# Fitting a nanobody to ribosomal protein L18E

How do you grip a surface where oily and charged side chains sit next to each other? The nonpolar groups favor burial, while the charges are costly to take out of water unless they find partners. That is our problem on ribosomal protein L18E, from the TACK group of archaea.

Here is the target: MVSHRYLAKKKLRTLKNYSKLWKVVYRYVKRPRRKMVEVNVEKLNYLTREGDIAVVPGVVLGGGKIDHKITVVAVSFTKGSLKKLEEAGCKYIYMWELDEPPRGPNIKLII

And here is our starting nanobody: EVQLVESGGGVVQPGGSLRLSCVASRIIIRGYAMAWYRQTPGNQRDWLATINTFGQKLYADSVKGRFTVSRDNAKNTVYLQMNSLRPEDTALYYCRDSTYDYWGQGTLVTVSS

Residues are numbered sequentially along each chain, rather than by an antibody scheme. Every structure and every shift in binding comes from computation, with nothing measured. All mutations are in the binder, and each variant is built on the running best and compared with it.

## 1. Positions 52 and 54

We put threonine in place of both Asn52 and Phe54, in CDR2, and the predicted effect is affinity-enhancing. Asn52 makes hydrogen bonds to the target's Glu97 and Tyr92 backbone, whereas Thr52 only rests against Glu97. Phe54 touches the target's Leu82, Tyr92 and Tyr94, and Thr54 keeps just Tyr92.

Elsewhere, the binder's Thr53 gains the target's Trp96, its Gln56 and Lys57 each lose a contact, and its Arg96 is no longer near the like-charged target Lys11. Perhaps the binder settles more comfortably, though the contacts alone hardly explain the gain. We carry both threonines forward.

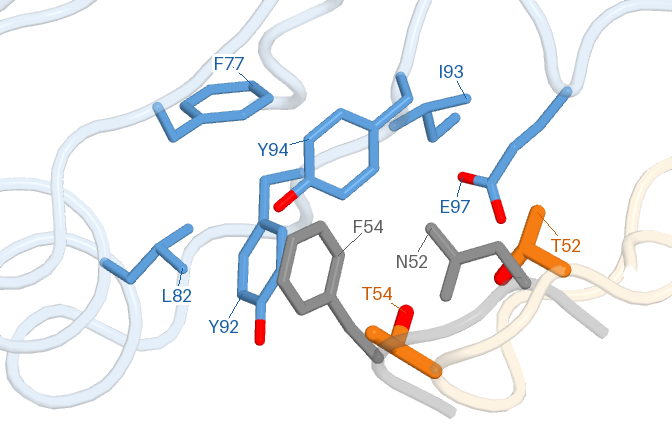
Threonines replace Asn52 and Phe54 near the target's Leu82, Tyr92, Tyr94 and Glu97, with old side chains gray, new ones orange and target residues blue. Dashes in these pictures mark polar contacts in a single prediction; the text counts only contacts that most of the models share.

## 2. Positions 53 and 54

With proline in place of Thr53 and glycine in place of Thr54, predicted association is strongly disfavored, and no reliable complex emerges. Thr53 bonds to the target's Glu97 through both side chain and backbone. Proline has no backbone NH to donate, and glycine has no side chain to lay against the target's Tyr92. Either could matter.

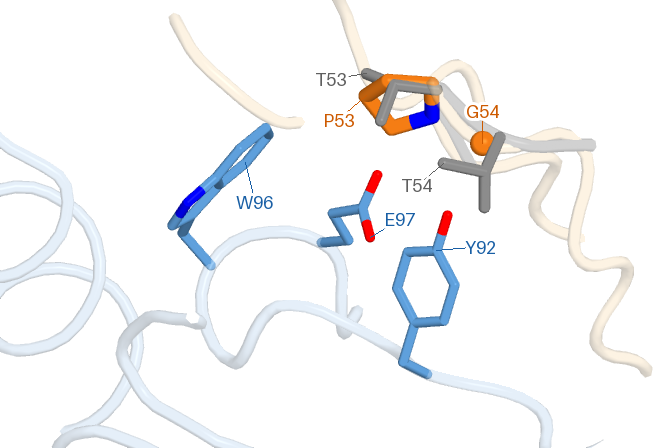
Pro53 and Gly54 are overlaid on the earlier pose, beside the target's Tyr92, Trp96 and Glu97.

## 3. Positions 33 and 52

Isoleucine in place of Ala33, in CDR1, with arginine in place of Thr52, is predicted to bind far less tightly. Both original residues are small and lie against the target's Glu97. Arginine might look like a natural partner for that acid, but the model finds no convincing fit, possibly for lack of room.

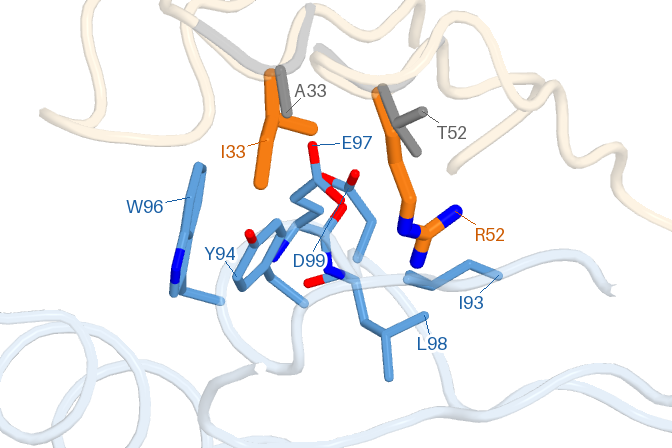
Ile33 and Arg52 are laid onto the earlier pose, around the target's Trp96, Glu97 and Asp99.

## 4. Positions 31, 52 and 54

Lysine in place of Gly31, serine in place of Thr52 and arginine in place of Thr54 come out as sharply affinity-lowering in the prediction, with no dependable pose. Gly31 grazes the target's Trp96, and the threonines touch its Glu97 and Tyr92. Long, charged side chains may suit the aromatic neighbors poorly, but serine also removes a methyl group, and we cannot separate the causes.

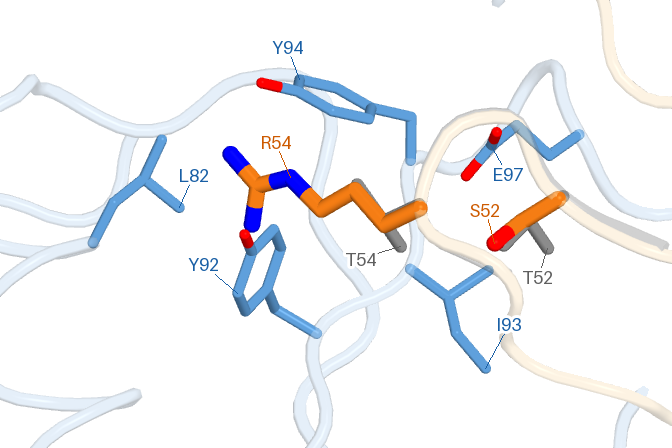
Ser52 and Arg54 are placed on the earlier pose, near the target's Tyr92, Tyr94 and Glu97.

## 5. Position 56

We check leucine in place of Gln56 in silico, and it looks like an upgrade. This CDR2 glutamine touches the target's Lys91, while leucine reaches both Lys91 and Ile93. A nonpolar side chain plausibly suits this strand, where isoleucine and the hydrocarbon stem of lysine offer an oily surface. Farther away, the binder's Asp61 now meets the target's Arg103, and its Tyr100 meets the target's Val2. Leu56 joins the running best.

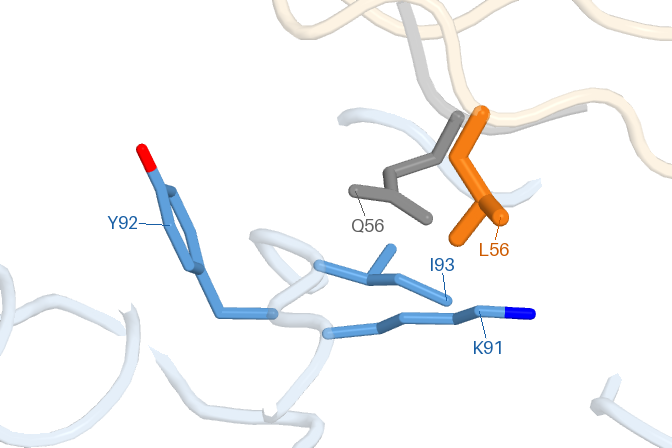
Leucine replaces Gln56 alongside the target's Lys91, Tyr92 and Ile93.

## 6. Positions 53 and 99

Asparagine in place of Thr53, with leucine in place of Thr99 in CDR3, probably makes a much weaker binder, according to the model. Both threonines lean on the target's Trp96, and the variant cannot be placed with confidence. Asparagine offers that ring less nonpolar surface, while leucine asks for more space.

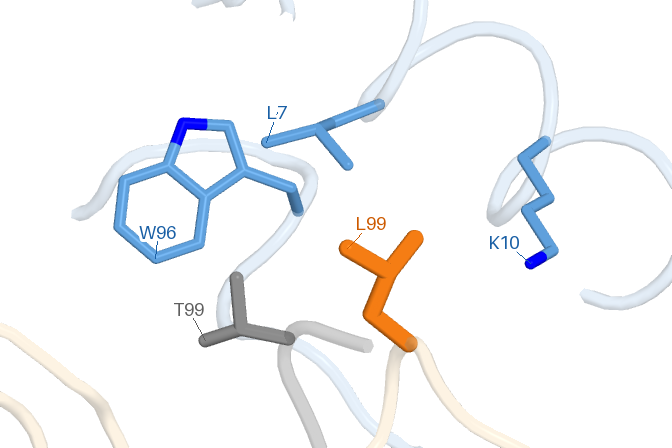
Leu99 is superimposed on the earlier pose, near the target's Leu7, Lys10 and Trp96.

## 7. Positions 52 and 96

Serine in place of Thr52 and glutamate in place of Arg96 make a strongly affinity-reducing pair in the calculation. No trustworthy pose remains. The binder's Arg96, in CDR3, forms a salt bridge with the target's Asp99, so glutamate would turn attraction into repulsion. That is a plausible cause, although serine also changes the side chain touching the target's Glu97.

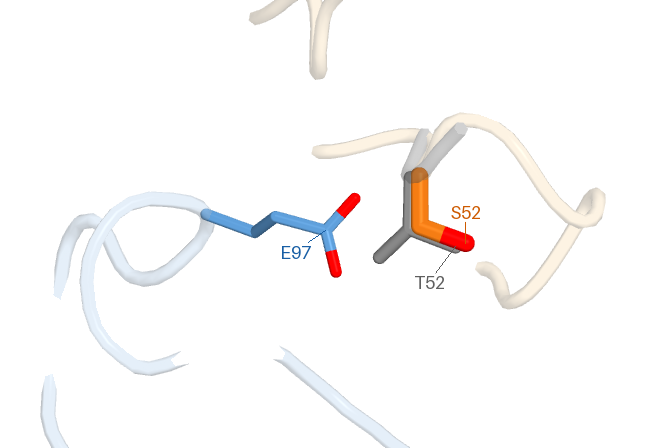
Ser52 is shown on the earlier pose, next to the target's Glu97.

## 8. Positions 58, 99 and 100

With tyrosine in place of Leu58, lysine in place of Thr99 and tryptophan in place of Tyr100, modelled association is heavily disfavored and the pose is uncertain. Leu58 brushes the target's Ile93 and Leu98, Thr99 lies on its Trp96, and Tyr100 covers its Val2 and Leu7. All three replacements are larger, so crowding is possible. The lysine also brings positive charge near the target's Lys11.

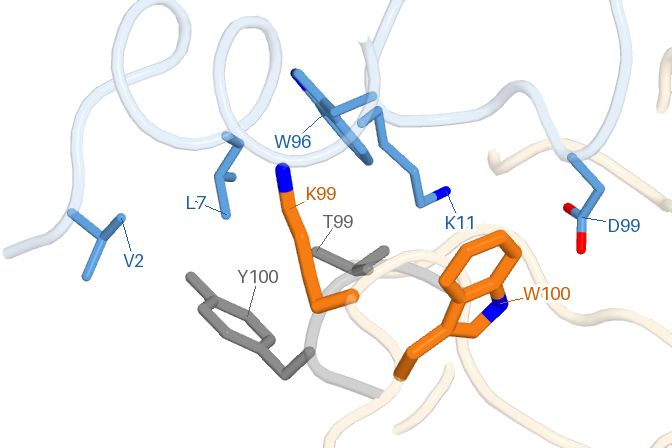
Lys99 and Trp100 are overlaid on the earlier pose, near the target's Val2, Leu7, Lys11 and Trp96.

## 9. Positions 33, 53 and 59

Valine in place of Ala33, leucine in place of Thr53 and phenylalanine in place of Tyr59 are predicted to bind less tightly. Val33 adds the target's Trp96 to its Glu97 contact. Leu53 keeps Trp96 and the backbone bond to Glu97 but lacks threonine's side-chain bond. Position 59 makes no lasting contact either way. Meanwhile, the binder's Tyr100 loses the target's Val2 and Leu7, so a local gain may be costing contact elsewhere.

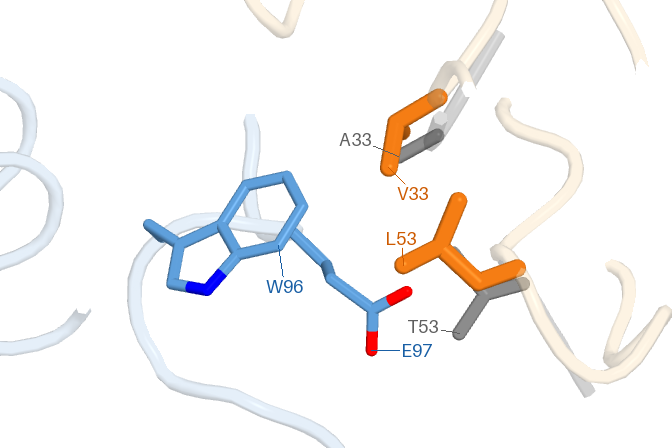
Val33 and Leu53 replace alanine and threonine beside the target's Trp96 and Glu97.

## 10. Positions 50, 52 and 58

Aspartate in place of Thr50, serine in place of Thr52 and isoleucine in place of Leu58 are computed to be severely affinity-lowering, with no credible complex. The CDR2 residue Thr50 hydrogen-bonds to the target's Asp99, and aspartate would set acid against acid. Still, Ser52 appears in variants 4 and 7 too, and Ile58 reshapes a light contact, so the charge cannot take all the blame.

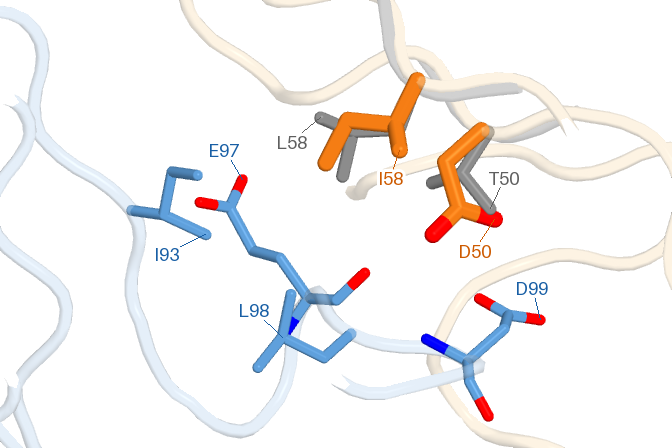
Asp50 and Ile58 are laid onto the earlier pose, near the target's Ile93, Leu98 and Asp99.

## 11. Positions 28, 31 and 53

We check aspartate in place of Ile28, phenylalanine in place of Gly31 and valine in place of Thr53, and computationally it is a wash. Neither Asp28 nor Phe31, both in CDR1, engages the target steadily. Val53 resembles threonine in shape and keeps the target's Trp96 and the backbone bond to Glu97. This suggests that the hydroxyl is dispensable. The running best stays.

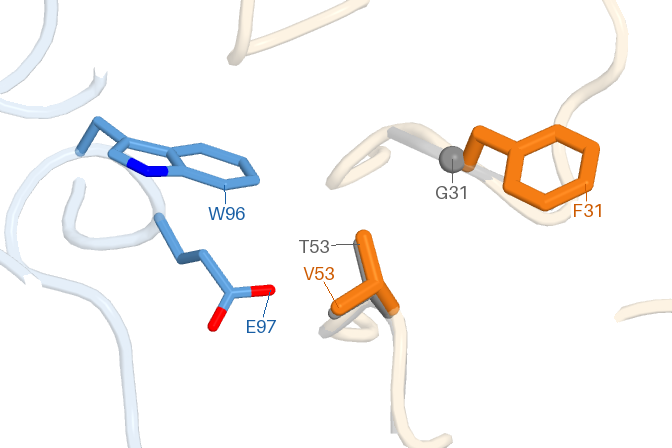
Phe31 and Val53 replace glycine and threonine, with the target's Trp96 and Glu97 drawn.

## 12. Positions 33 and 52

Methionine in place of Ala33, with lysine in place of Thr52, is expected to give a much weaker binder. As in variant 3, we lengthen two short side chains lying against the target's Glu97, and the model loses a reliable fit. A complementary charge apparently does not make up for the added bulk.

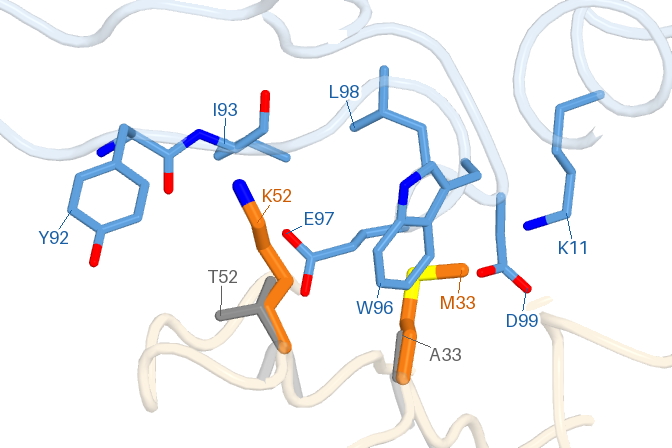
Met33 and Lys52 are placed on the earlier pose, near the target's Ile93, Trp96, Glu97 and Asp99.

## 13. Positions 28, 32 and 53

Aspartate in place of Ile28, arginine in place of Tyr32 and isoleucine in place of Thr53 together enhance predicted affinity. Positions 28 and 32 have no persistent target contact before or after. Ile53 gives up the side-chain hydrogen bond, keeps the backbone bond to the target's Glu97, and now spans its Tyr94 as well as Trp96. That wider nonpolar contact is a likely contributor, though the CDR1 mutations may act indirectly. All three go forward.

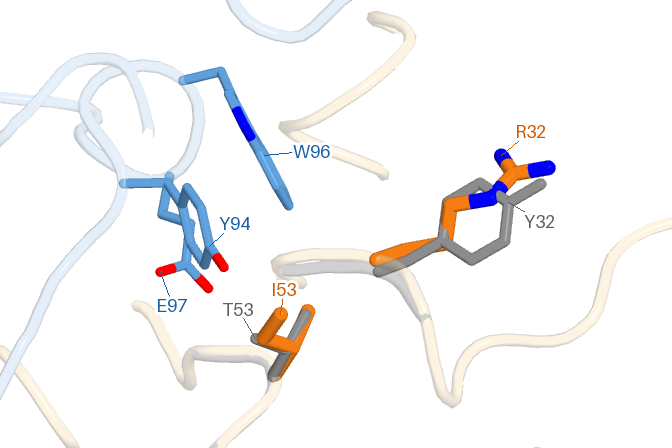
Arg32 and Ile53 replace tyrosine and threonine, with the target's Tyr94, Trp96 and Glu97 drawn.

## 14. Position 53

With asparagine in place of Ile53, predicted association is strongly disfavored and no convincing pose survives. Here one mutation stands alone. Isoleucine lies against the target's Tyr94 and Trp96, and a polar amide presumably serves those rings poorly. Threonine is polar too, but it has a methyl group and branches next to the backbone, as isoleucine does.

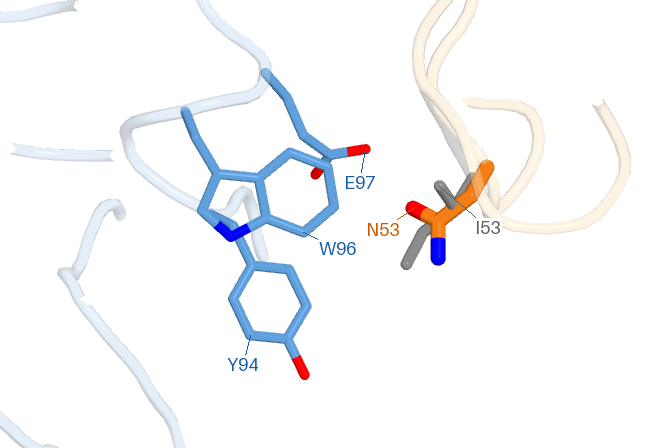
Asn53 is overlaid on the earlier pose, beside the target's Tyr94, Trp96 and Glu97.

## 15. Positions 53 and 56

Valine in place of Ile53, with methionine in place of Leu56, binds less tightly in the model. Met56 retains the target's Lys91 and Ile93. Val53, one carbon shorter than isoleucine, keeps Trp96 and the backbone bond to Glu97 but loses Tyr94. That again points to the value of reaching both rings, though methionine's flexibility could also cost something.

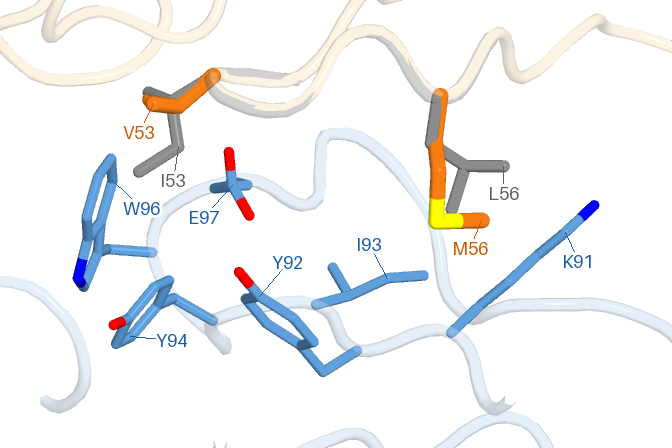
Val53 and Met56 replace isoleucine and leucine along the target's Lys91, Ile93, Tyr94 and Trp96.

## 16. Positions 53 and 96

Leucine in place of Ile53 and tyrosine in place of Arg96 are predicted to be steeply affinity-lowering, leaving the complex unresolved. Tyrosine cannot make the salt bridge to the target's Asp99, and leucine presents a different shape to its Tyr94 and Trp96. Since Leu53 still docks in variant 9, the lost bridge is the stronger suspect.

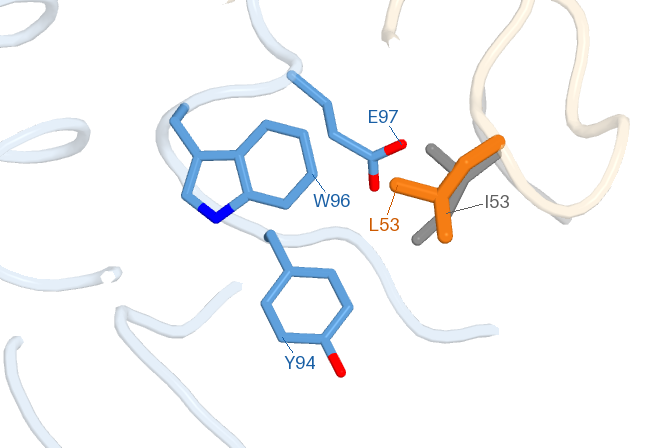
Leu53 is superimposed on the earlier pose, beside the target's Tyr94, Trp96 and Glu97.

## 17. Positions 52, 54 and 100

We check asparagine in place of Thr52 and valine in place of both Thr54 and Tyr100, and the calculation shows a major downgrade, with no secure pose. Asn52 docks in the starting design, so it is workable in some settings. Val54 removes a hydroxyl beside the target's Tyr92, and Val100 may be too short to cover its Val2 and Leu7. The cause remains open.

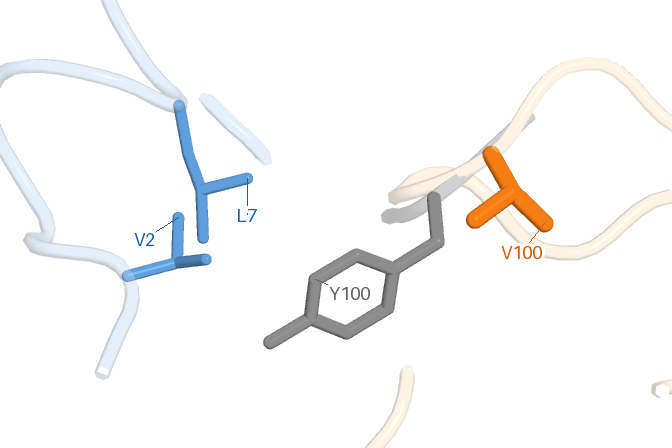
Val100 is laid onto the earlier pose, near the target's Val2 and Leu7.

## What the target asks for

The best design is variant 13, which carries Asp28, Arg32, Thr52, Ile53, Thr54 and Leu56. It has a confidently modelled interface and is predicted to bind far better than the start.

Here is its sequence: EVQLVESGGGVVQPGGSLRLSCVASRIDIRGRAMAWYRQTPGNQRDWLATITITGLKLYADSVKGRFTVSRDNAKNTVYLQMNSLRPEDTALYYCRDSTYDYWGQGTLVTVSS

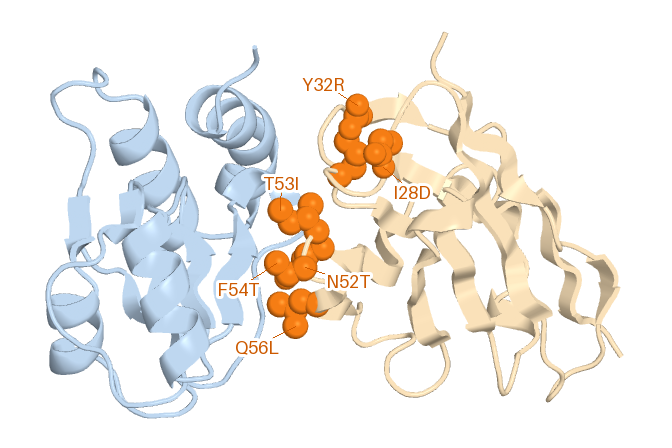
The final complex shows the target in pale blue and the binder in pale orange, with side chains that differ from the start as orange spheres.

The predictions favor nonpolar side chains along the target's strand and the helix that follows. Leu56 covers the target's Lys91 and Ile93, assisted at Ile93 by Leu58. Ile53 spans the target's Tyr94 and Trp96 while its backbone bonds to Glu97. Compact neighbors accompany it, with Ala33 and Thr52 against the target's Glu97 and Thr54 against its Tyr92.

They also favor keeping the polar partners of the target's Asp99: a salt bridge from the binder's Arg96 and hydrogen bonds from its Tyr37, Thr50 and Ser98. Around this center, the binder's Trp47 lies on the target's Asp99 and Glu100, Asp61 pairs with the target's Arg103, Thr99 touches its Trp96, and Tyr100 covers its Val2 and Leu7.

The clearest thing to avoid is asparagine at binder position 53. Proline there, long side chains at 33 and 52, serine at 52, an acid at 50 and loss of Arg96 also accompany large predicted losses, though only in combination with other mutations. Overall, the predictions favor closely fitted nonpolar contacts beside a well-partnered aspartate.